# Sequence changes in a nanobody against haloacid dehalogenase

Target, haloacid dehalogenase: MEYDVLMADGEAAANAGKPITDVIFDFGNVLIYWDPVAVMTPRYSDELVEQFLDNDISGFYDVNDELDYGMSNDDGVALMRERYGDQWADMMRYYLDNFVDSLTGVVPGARVLINDLKAAGVHVWGLSNWQKDLFPIALDNFDILRSLNDRVVSGYVSLRKPNKDIYEFALQQFGIDASGAVFVDDKAMNIVGANNAGIRGVRFKDSRALRALLIDAGVKIPAVRRA

Starting nanobody, numbered sequentially rather than by an antibody scheme: QVQLQESGGGLVQAGGSLKLSCTASGLTSRIRGMGWFRQIARKKREFVASITGLSGRTNYLDSVKGRFIISRDDAKNTLYLQMNSLKPEDTAVYYCAAIHNLFSLRDADDYNYWGQGTQVTVSS

In silico complex, binder last:
Amino acid sequence: MEYDVLMADGEAAANAGKPITDVIFDFGNVLIYWDPVAVMTPRYSDELVEQFLDNDISGFYDVNDELDYGMSNDDGVALMRERYGDQWADMMRYYLDNFVDSLTGVVPGARVLINDLKAAGVHVWGLSNWQKDLFPIALDNFDILRSLNDRVVSGYVSLRKPNKDIYEFALQQFGIDASGAVFVDDKAMNIVGANNAGIRGVRFKDSRALRALLIDAGVKIPAVRRA
Amino acid sequence: QVQLQESGGGLVQAGGSLKLSCTASGLTSRIRGMGWFRQIARKKREFVASITGLSGRTNYLDSVKGRFIISRDDAKNTLYLQMNSLKPEDTAVYYCAAIHNLFSLRDADDYNYWGQGTQVTVSS
């Protein structure tokens, strides 16, 4: 899927060219950096960390996906132990216990973009696949997440991207129409999911590229200034 | 933001060799893996080779294993693909790609950044 394109396929095609009144942001690597390597490398060798984060070896992403769907951390570790063995489950426990260290900062330009959108009268929202046991850590540590008008988190509702139902749930919870909404996510499958729910989407590259795209689509925010 | 630029493509006879380069710039400290993909017109991009950012673990498409060598020069933020014993079926546009997270390094949809591509043509 190309970057720097406002994608309006599927049910979203009817909304091509319509004004943008609402922007819905993913969190991980869109507003804040999520980097599980940063948690693991202080404790484990580079090779072992790379094996742990290889889903074909450890099942890390399969288990993480169950957590995103609402499974508890304890049940996730137990699942990993059952399916993949003690070593990977012990590493998963360590990762979950030290999760805050995976959140390595605010994506450059994200805070200024959100502030400029708000100043232009554009509403800003969150939609993230995130574990219910871990999301309070992100919310407590990053005021950019608290600054959004509202958020939908997969682990609290047992719905997840790219399934159509979580996008429909988010539209209803936010009280907004698909026609004026744009969804921003770094994963192509989640943009396809948004389009299937009638929401135009942008595959996130960086805040500067997103700003330029929104300006070209008619959003009245300042161009990026040189520092 | 990460920007990738490929070079080193061209025309070569079967059995010949080429070395592709890909220079990364911008927020390169966020890169956890890199790879090469190739595309024949109107087909989806095919995985060729990948290398991890930590240990330098490599993986290859079976049909290029033993002929192609992926490598990195971290000081220059440059990825290489040495292509030896080239065959006409290796003809494609070759793309450099980079990924934030160590997802499946074989799946193009998991890669966050892409170069513009460089043409490799192998004549028989």

All structures and outcomes here come from computational prediction, not from measurement.

## Round 1: L102Y/Y111R

The L102Y/Y111R change seems to hurt predicted binding severely, and the starting design remains the reference. Binder Leu102 originally rests against target Glu50 and Leu53, while the backbone of binder Tyr111 hydrogen-bonds to target Tyr3 and Arg203. The variant cannot be placed reliably, so contacts cannot show which change is responsible.

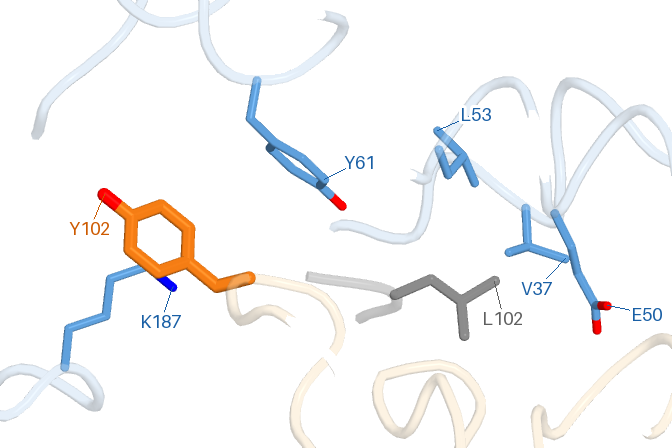
L102Y is overlaid on the reference pose, with the old side chain in gray, the new one in orange, and target Val37, Glu50, Leu53, Tyr61 and Lys187 in blue. Each close-up shows one of several predicted models, with close polar atoms joined by dashes; a bond that most other predictions lack is treated as absent in the text.

## Round 2: R30L/F103W

The sequence containing R30L/F103W is predicted to bind about as tightly as the reference and is not kept. Binder Leu30 still meets target Tyr33, trading arginine's hydrogen bond to target Thr104 for packing against Asp35. Binder Trp103 retains phenylalanine's contacts with target Tyr61 and Lys187 but loses Trp34.

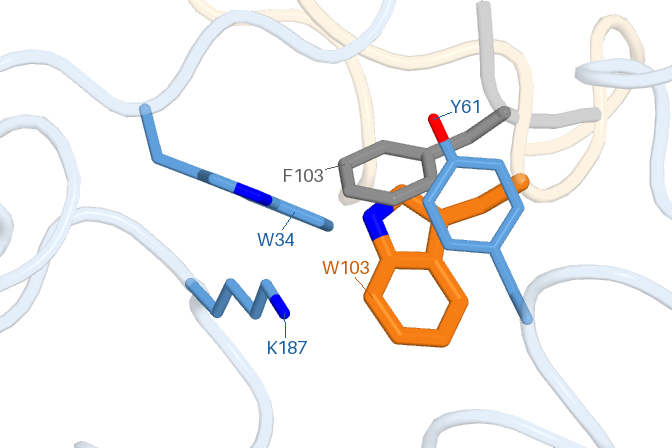
F103W is shown with target Trp34, Tyr61 and Lys187.

## Round 3: T52E/L102Q

With T52E/L102Q, the modelled association deteriorates sharply, and the reference stands. Binder Thr52 originally hydrogen-bonds to target Glu50, which binder Leu102 also touches. A glutamate could repel that acid, and glutamine could weaken nonpolar packing, but no dependable pose emerges to check either idea.

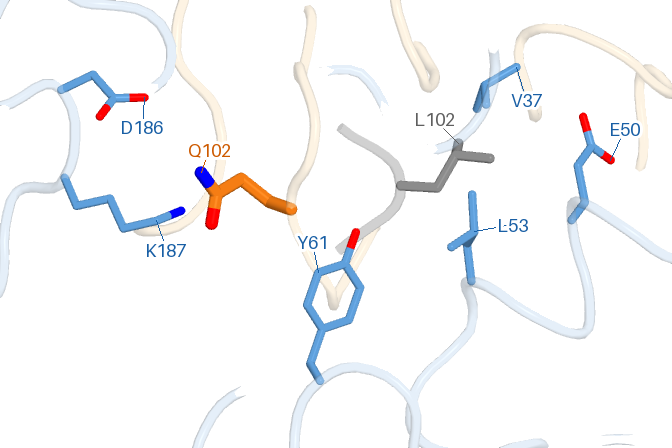
L102Q is overlaid on the reference pose among target Val37, Glu50, Leu53, Tyr61, Asp186 and Lys187.

## Round 4: L54H/S55N

Consider L54H/S55N, which greatly worsens predicted binding and is discarded. In the reference, binder Leu54 in CDR2 nestles among target Val37, Thr41, Asp46, Val49 and Glu50, and binder Ser55 hydrogen-bonds to that glutamate through both backbone and side chain. The variant's placement is uncertain. Polar histidine may fit the partly hydrophobic patch poorly, and asparagine may not reproduce the hydroxyl's geometry.

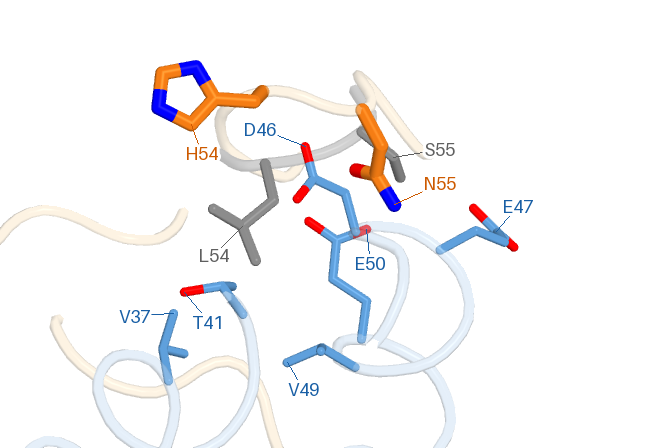
L54H/S55N is overlaid on the reference pose with target Val37, Thr41, Asp46, Glu47, Val49 and Glu50.

## Round 5: F103R

The F103R change seems to help predicted binding greatly, and this design becomes the reference. Binder Phe103 in CDR3 lies against target Trp34, Tyr61 and Lys187. Arginine keeps the Tyr61 contact, adds a salt bridge to target Asp65, and hydrogen-bonds through its backbone to target Asn55.

Elsewhere, binder Asn101 gains contact with target Tyr61, while losses include binder Arg32's salt bridge to target Asp35. Arginine probably suits the site because it can lie along an aromatic ring and still reach an acid.

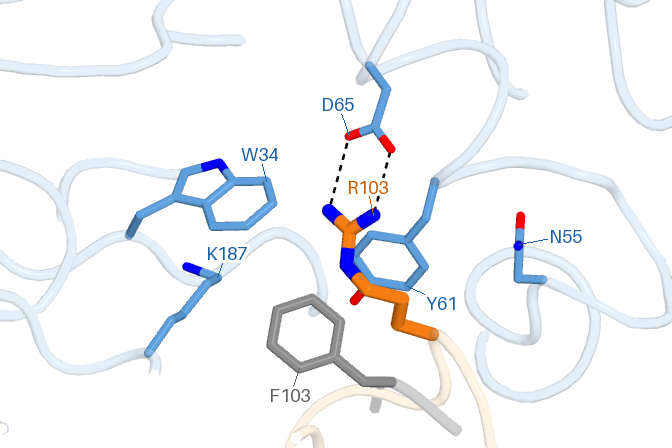
F103R is shown with target Trp34, Asn55, Tyr61, Asp65 and Lys187.

## Round 6: S55T/L102M

The sequence containing S55T/L102M is predicted to bind more loosely and is set aside. Binder Thr55 keeps serine's bonds to target Glu50 and adds packing there and on Asp46 and Glu47. Binder Met102 meets target Glu50 and Leu53, whereas leucine in the current reference touches target Asp54 and pairs backbones with Asn55. Binder Arg103 also loses its backbone bond to target Asn55. This rearrangement may outweigh the added packing, but neither change is isolated.

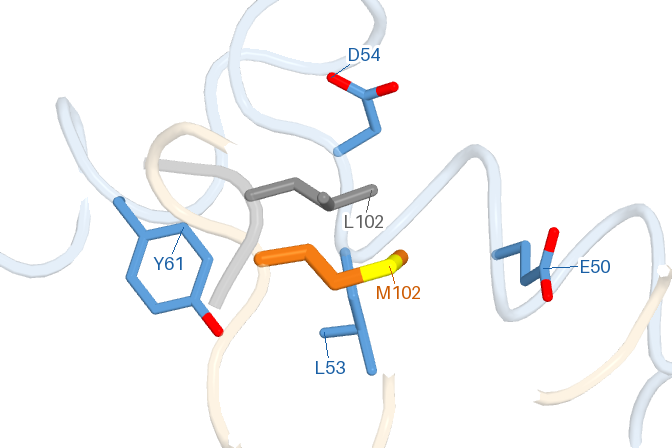
L102M is shown with target Glu50, Leu53, Asp54 and Tyr61.

## Round 7: R32I/L102K

With R32I/L102K, the computed association weakens drastically, leaving the reference in place. Beforehand, binder Arg32 only grazes target Val37 and Glu50, and binder Leu102 contacts target Asp54 and Asn55. Lysine might seem suited to the nearby acids, but the variant finds no convincing pose, and the cause is unresolved.

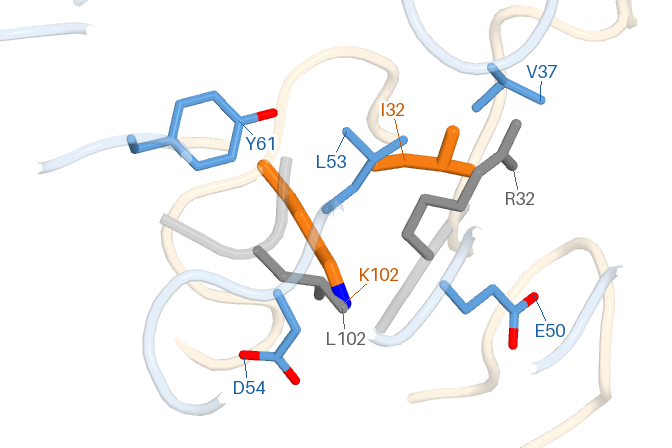
R32I/L102K is shown with target Val37, Glu50, Leu53, Asp54 and Tyr61.

## Round 8: S55T/H100L

Consider S55T/H100L, which improves predicted binding and is carried into the new reference. Binder Thr55 preserves serine's hydrogen bonds while adding packing against target Asp46, Glu47 and Glu50. Binder Leu100 settles against target Asn29 and Tyr33, where histidine has no consistent partner.

The pose shifts, bringing binder Leu27 onto target Pro108 and separating binder Asn101 from target Tyr61. Extra packing plausibly explains the gain, although the credit cannot be divided between the changes.

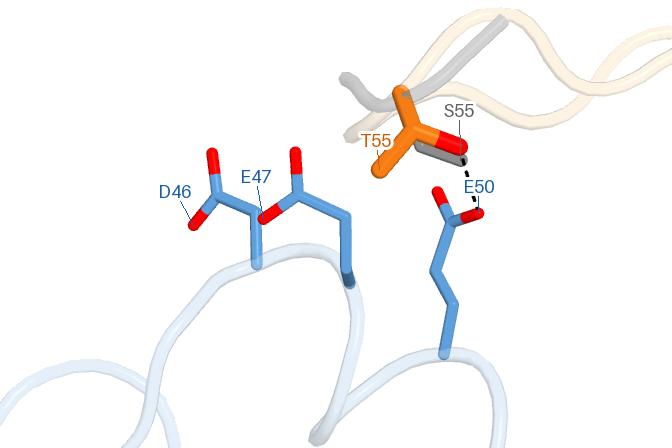
S55T is shown with target Asp46, Glu47 and Glu50, with the previous binder overlaid on the new pose.

## Round 9: G53F

The G53F change seems to do little to predicted binding and is not adopted. Binder Gly53 only brushes target Glu50, and phenylalanine finds no lasting contact. Neighbouring Leu54 loses its backbone bond to target Glu50. The position apparently has room for a ring but offers it no partner.

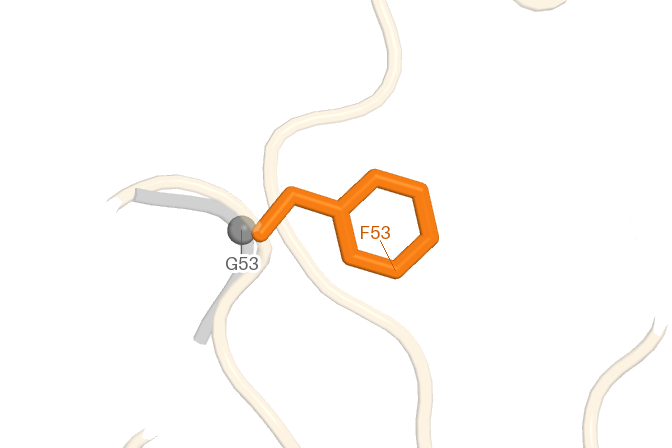
G53F is shown with no target residue close enough to draw.

## Round 10: L102S/R103F

The sequence containing L102S/R103F is predicted to bind far more loosely, so the reference stays. Binder Ser102 gives up leucine's packing against target Leu53 and only skims Tyr61. Binder Phe103 still meets target Tyr61 but cannot form the salt bridge to Asp65. CDR1 also loses contacts with target Thr104 and Pro108. The result agrees with arginine's value in round 5, though the smaller serine may contribute.

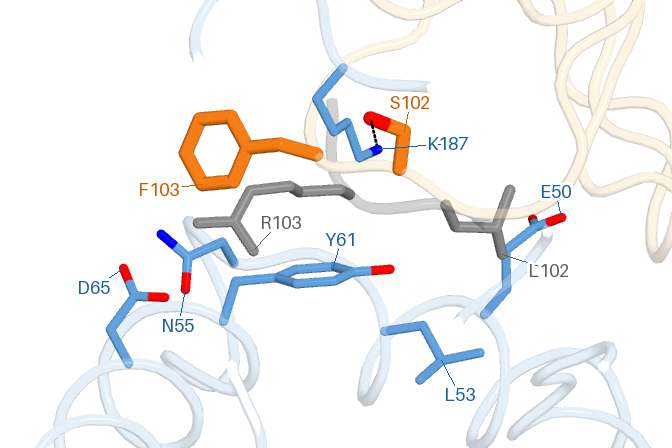
L102S/R103F is shown with target Glu50, Leu53, Asn55, Tyr61, Asp65 and Lys187.

## Round 11: T55L/Y113R

With T55L/Y113R, the modelled association deteriorates greatly, and both changes are dropped. Binder Leu55 keeps the backbone bond to target Glu50 but loses threonine's side-chain bond and its contact with target Asp46. Binder Arg113, like the tyrosine it replaces, makes only glancing contacts, including one with target Lys205. The missing hydroxyl is a likely cost, and a positive charge near that lysine may be another.

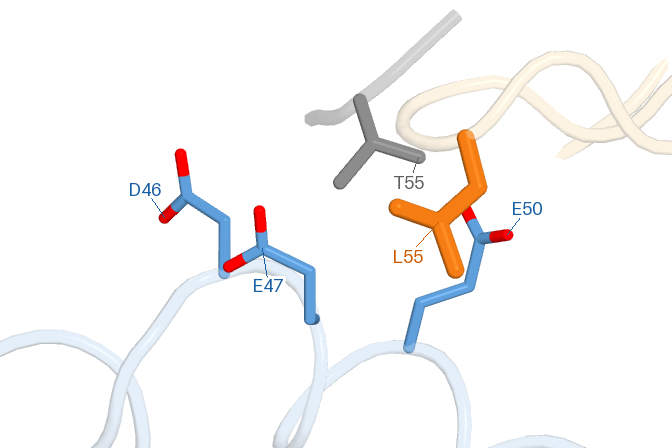
T55L is shown with target Asp46, Glu47 and Glu50.

## Round 12: L102M/S104N

Consider L102M/S104N, which strengthens predicted binding and gives the new reference. Binder Met102 exchanges leucine's packing against target Leu53 for light touches on Val37, Glu50, Leu53 and Tyr61. Binder position 104 has no stable target contact before or after. Binder Arg57 gains a salt bridge to target Glu50, while binder Asn112 loses a backbone bond to target Tyr3.

These contacts do not clearly explain the gain. The contrast with round 6 suggests that the accompanying sequence matters.

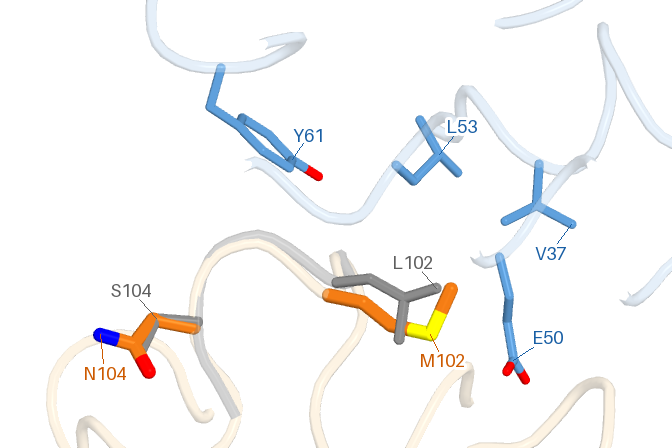
L102M/S104N is shown with target Val37, Glu50, Leu53 and Tyr61.

## Round 13: L100Y/N101Y

The L100Y/N101Y change seems to hurt computed binding badly and is rejected. Binder Tyr100 meets target Asn29 and Tyr33, as leucine does. Binder Tyr101 reaches target Tyr61 and Lys187 but forfeits asparagine's hydrogen bonds to target Asn29 and the Trp34 backbone. Binder Asp109 also loses bonds to target Ala188 and Arg203. The two larger rings may disturb a closely fitted polar network.

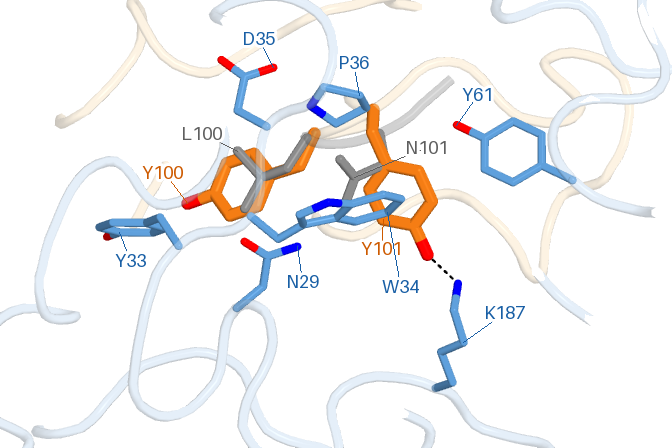
L100Y/N101Y is shown with target Asn29, Tyr33, Trp34, Asp35, Pro36, Tyr61 and Lys187.

## Round 14: L27D/Y113D

The sequence containing L27D/Y113D is expected to bind with roughly unchanged tightness, and the reference is retained. Binder Asp27 loses leucine's contact with target Pro108 and just reaches Tyr33. Binder Asp113 loses tyrosine's faint contacts with target Tyr33 and Lys205. Both positions appear peripheral.

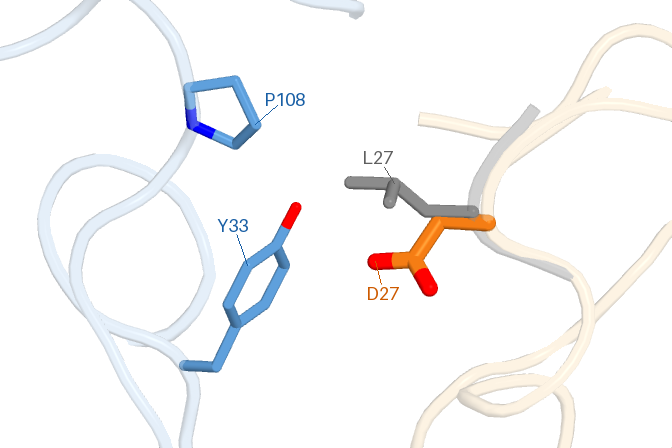
L27D is shown with target Tyr33 and Pro108.

## Round 15: R30P/D109Y

With R30P/D109Y, the predicted association weakens, and neither change is kept. Binder Pro30 loses arginine's packing against target Tyr33 and its hydrogen bonds to Thr104. Binder Tyr109 lies against target Ala188 and Met189 but lacks aspartate's salt bridge to Arg203. The bridge from binder Asp110 to target Lys187 also disappears. New contacts from binder Thr28 and Ser29 apparently do not offset these polar losses.

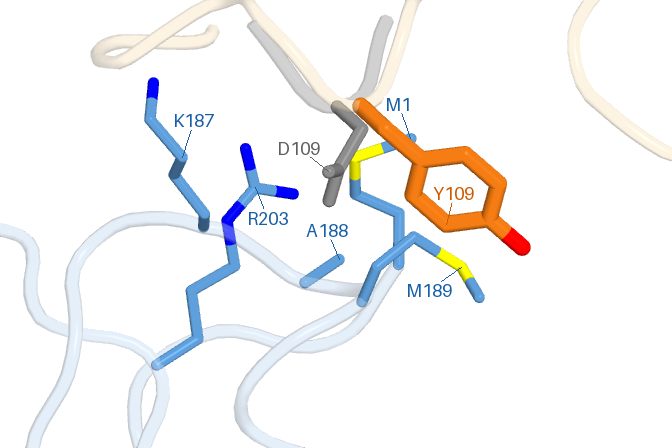
D109Y is shown with target Met1, Lys187, Ala188, Met189 and Arg203.

## Round 16: L27F/R30F

Consider L27F/R30F, which worsens modelled binding and does not replace the reference. Binder Phe27 loses leucine's contact with target Pro108. Binder Phe30 stays against target Tyr33 but cannot supply arginine's hydrogen bonds to Thr104. Their loss may matter here, although round 2 tolerates removing this arginine in a different background.

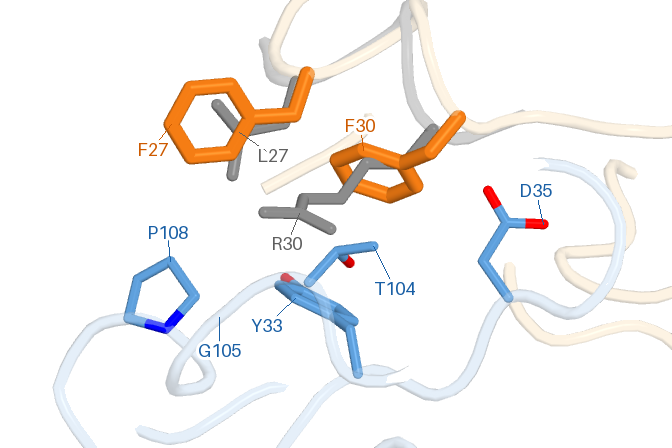
L27F/R30F is shown with target Tyr33, Asp35, Thr104, Gly105 and Pro108.

## Round 17: T52I/T55S

The T52I/T55S change seems to hurt predicted binding and is not retained. Binder Ile52 still touches target Glu50 but has no hydroxyl to bond with it. Binder Ser55 keeps a side-chain bond to that glutamate while losing threonine's backbone bond and its packing against target Asp46, Glu47 and Glu50. Either change could loosen CDR2's modelled hold on this helix.

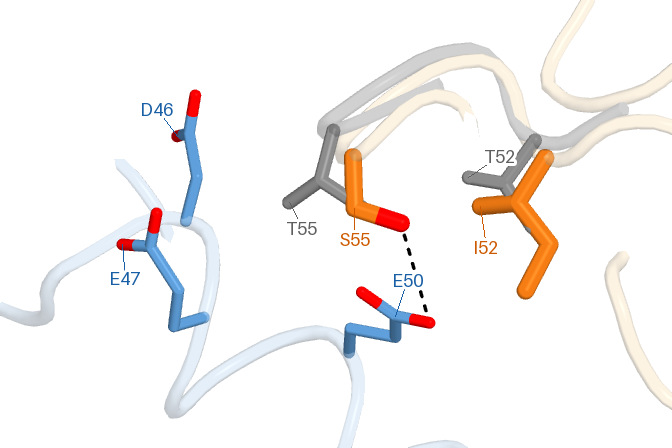
T52I/T55S is shown with target Asp46, Glu47 and Glu50.

## The resulting design

The best design overall is the reference from round 12, carrying S55T/H100L/L102M/F103R/S104N. Its predicted binding is far better than that of the starting nanobody, and its interface is modelled with confidence.

Final sequence: QVQLQESGGGLVQAGGSLKLSCTASGLTSRIRGMGWFRQIARKKREFVASITGLTGRTNYLDSVKGRFIISRDDAKNTLYLQMNSLKPEDTAVYYCAAILNMRNLRDADDYNYWGQGTQVTVSS

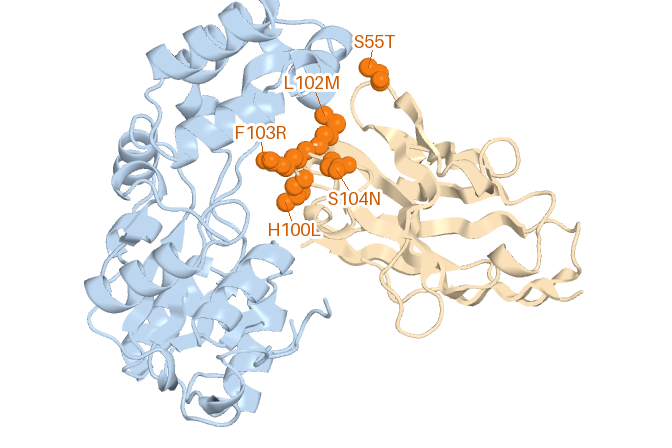
The whole final complex is shown with the target in pale blue, the binder in pale orange, and side chains that differ from the start as orange spheres.

## What this target wants from a binder

The predictions most clearly favor arginine at binder position 103, where it lies against target Tyr61 and pairs with Asp65. This is the only gain traced to a single change.

In CDR2, they favor small hydroxyl-bearing residues around target Glu50, supplied by binder Thr52 and Thr55. Between these, nonpolar binder Leu54 covers the patch around target Val37 and Val49. Binder Arg57 adds salt bridges to target Glu50 and Asp54, although it is never varied.

In CDR3, the favored combination places binder Leu100 against target Tyr33, keeps compact, polar binder Asn101 bonded to target Asn29 and Trp34, and pairs acidic binder Asp109 with target Arg203. Binder position 102 appears to suit leucine or methionine, depending on the surrounding sequence. In CDR1, binder Arg30 seems useful for its bonds to target Thr104. Binder positions 27, 53 and 113 tolerate some substitutions without benefit.

The predictions disfavor designs that remove the hydroxyl at binder position 52 or 55, put histidine at 54, place tyrosines at 100 and 101, or lose the charge at 103 or 109. Every design with tyrosine, glutamine, lysine or serine at 102 also fares far worse. These cautions come mostly from paired changes, so they apply more firmly to the combinations than to any one residue.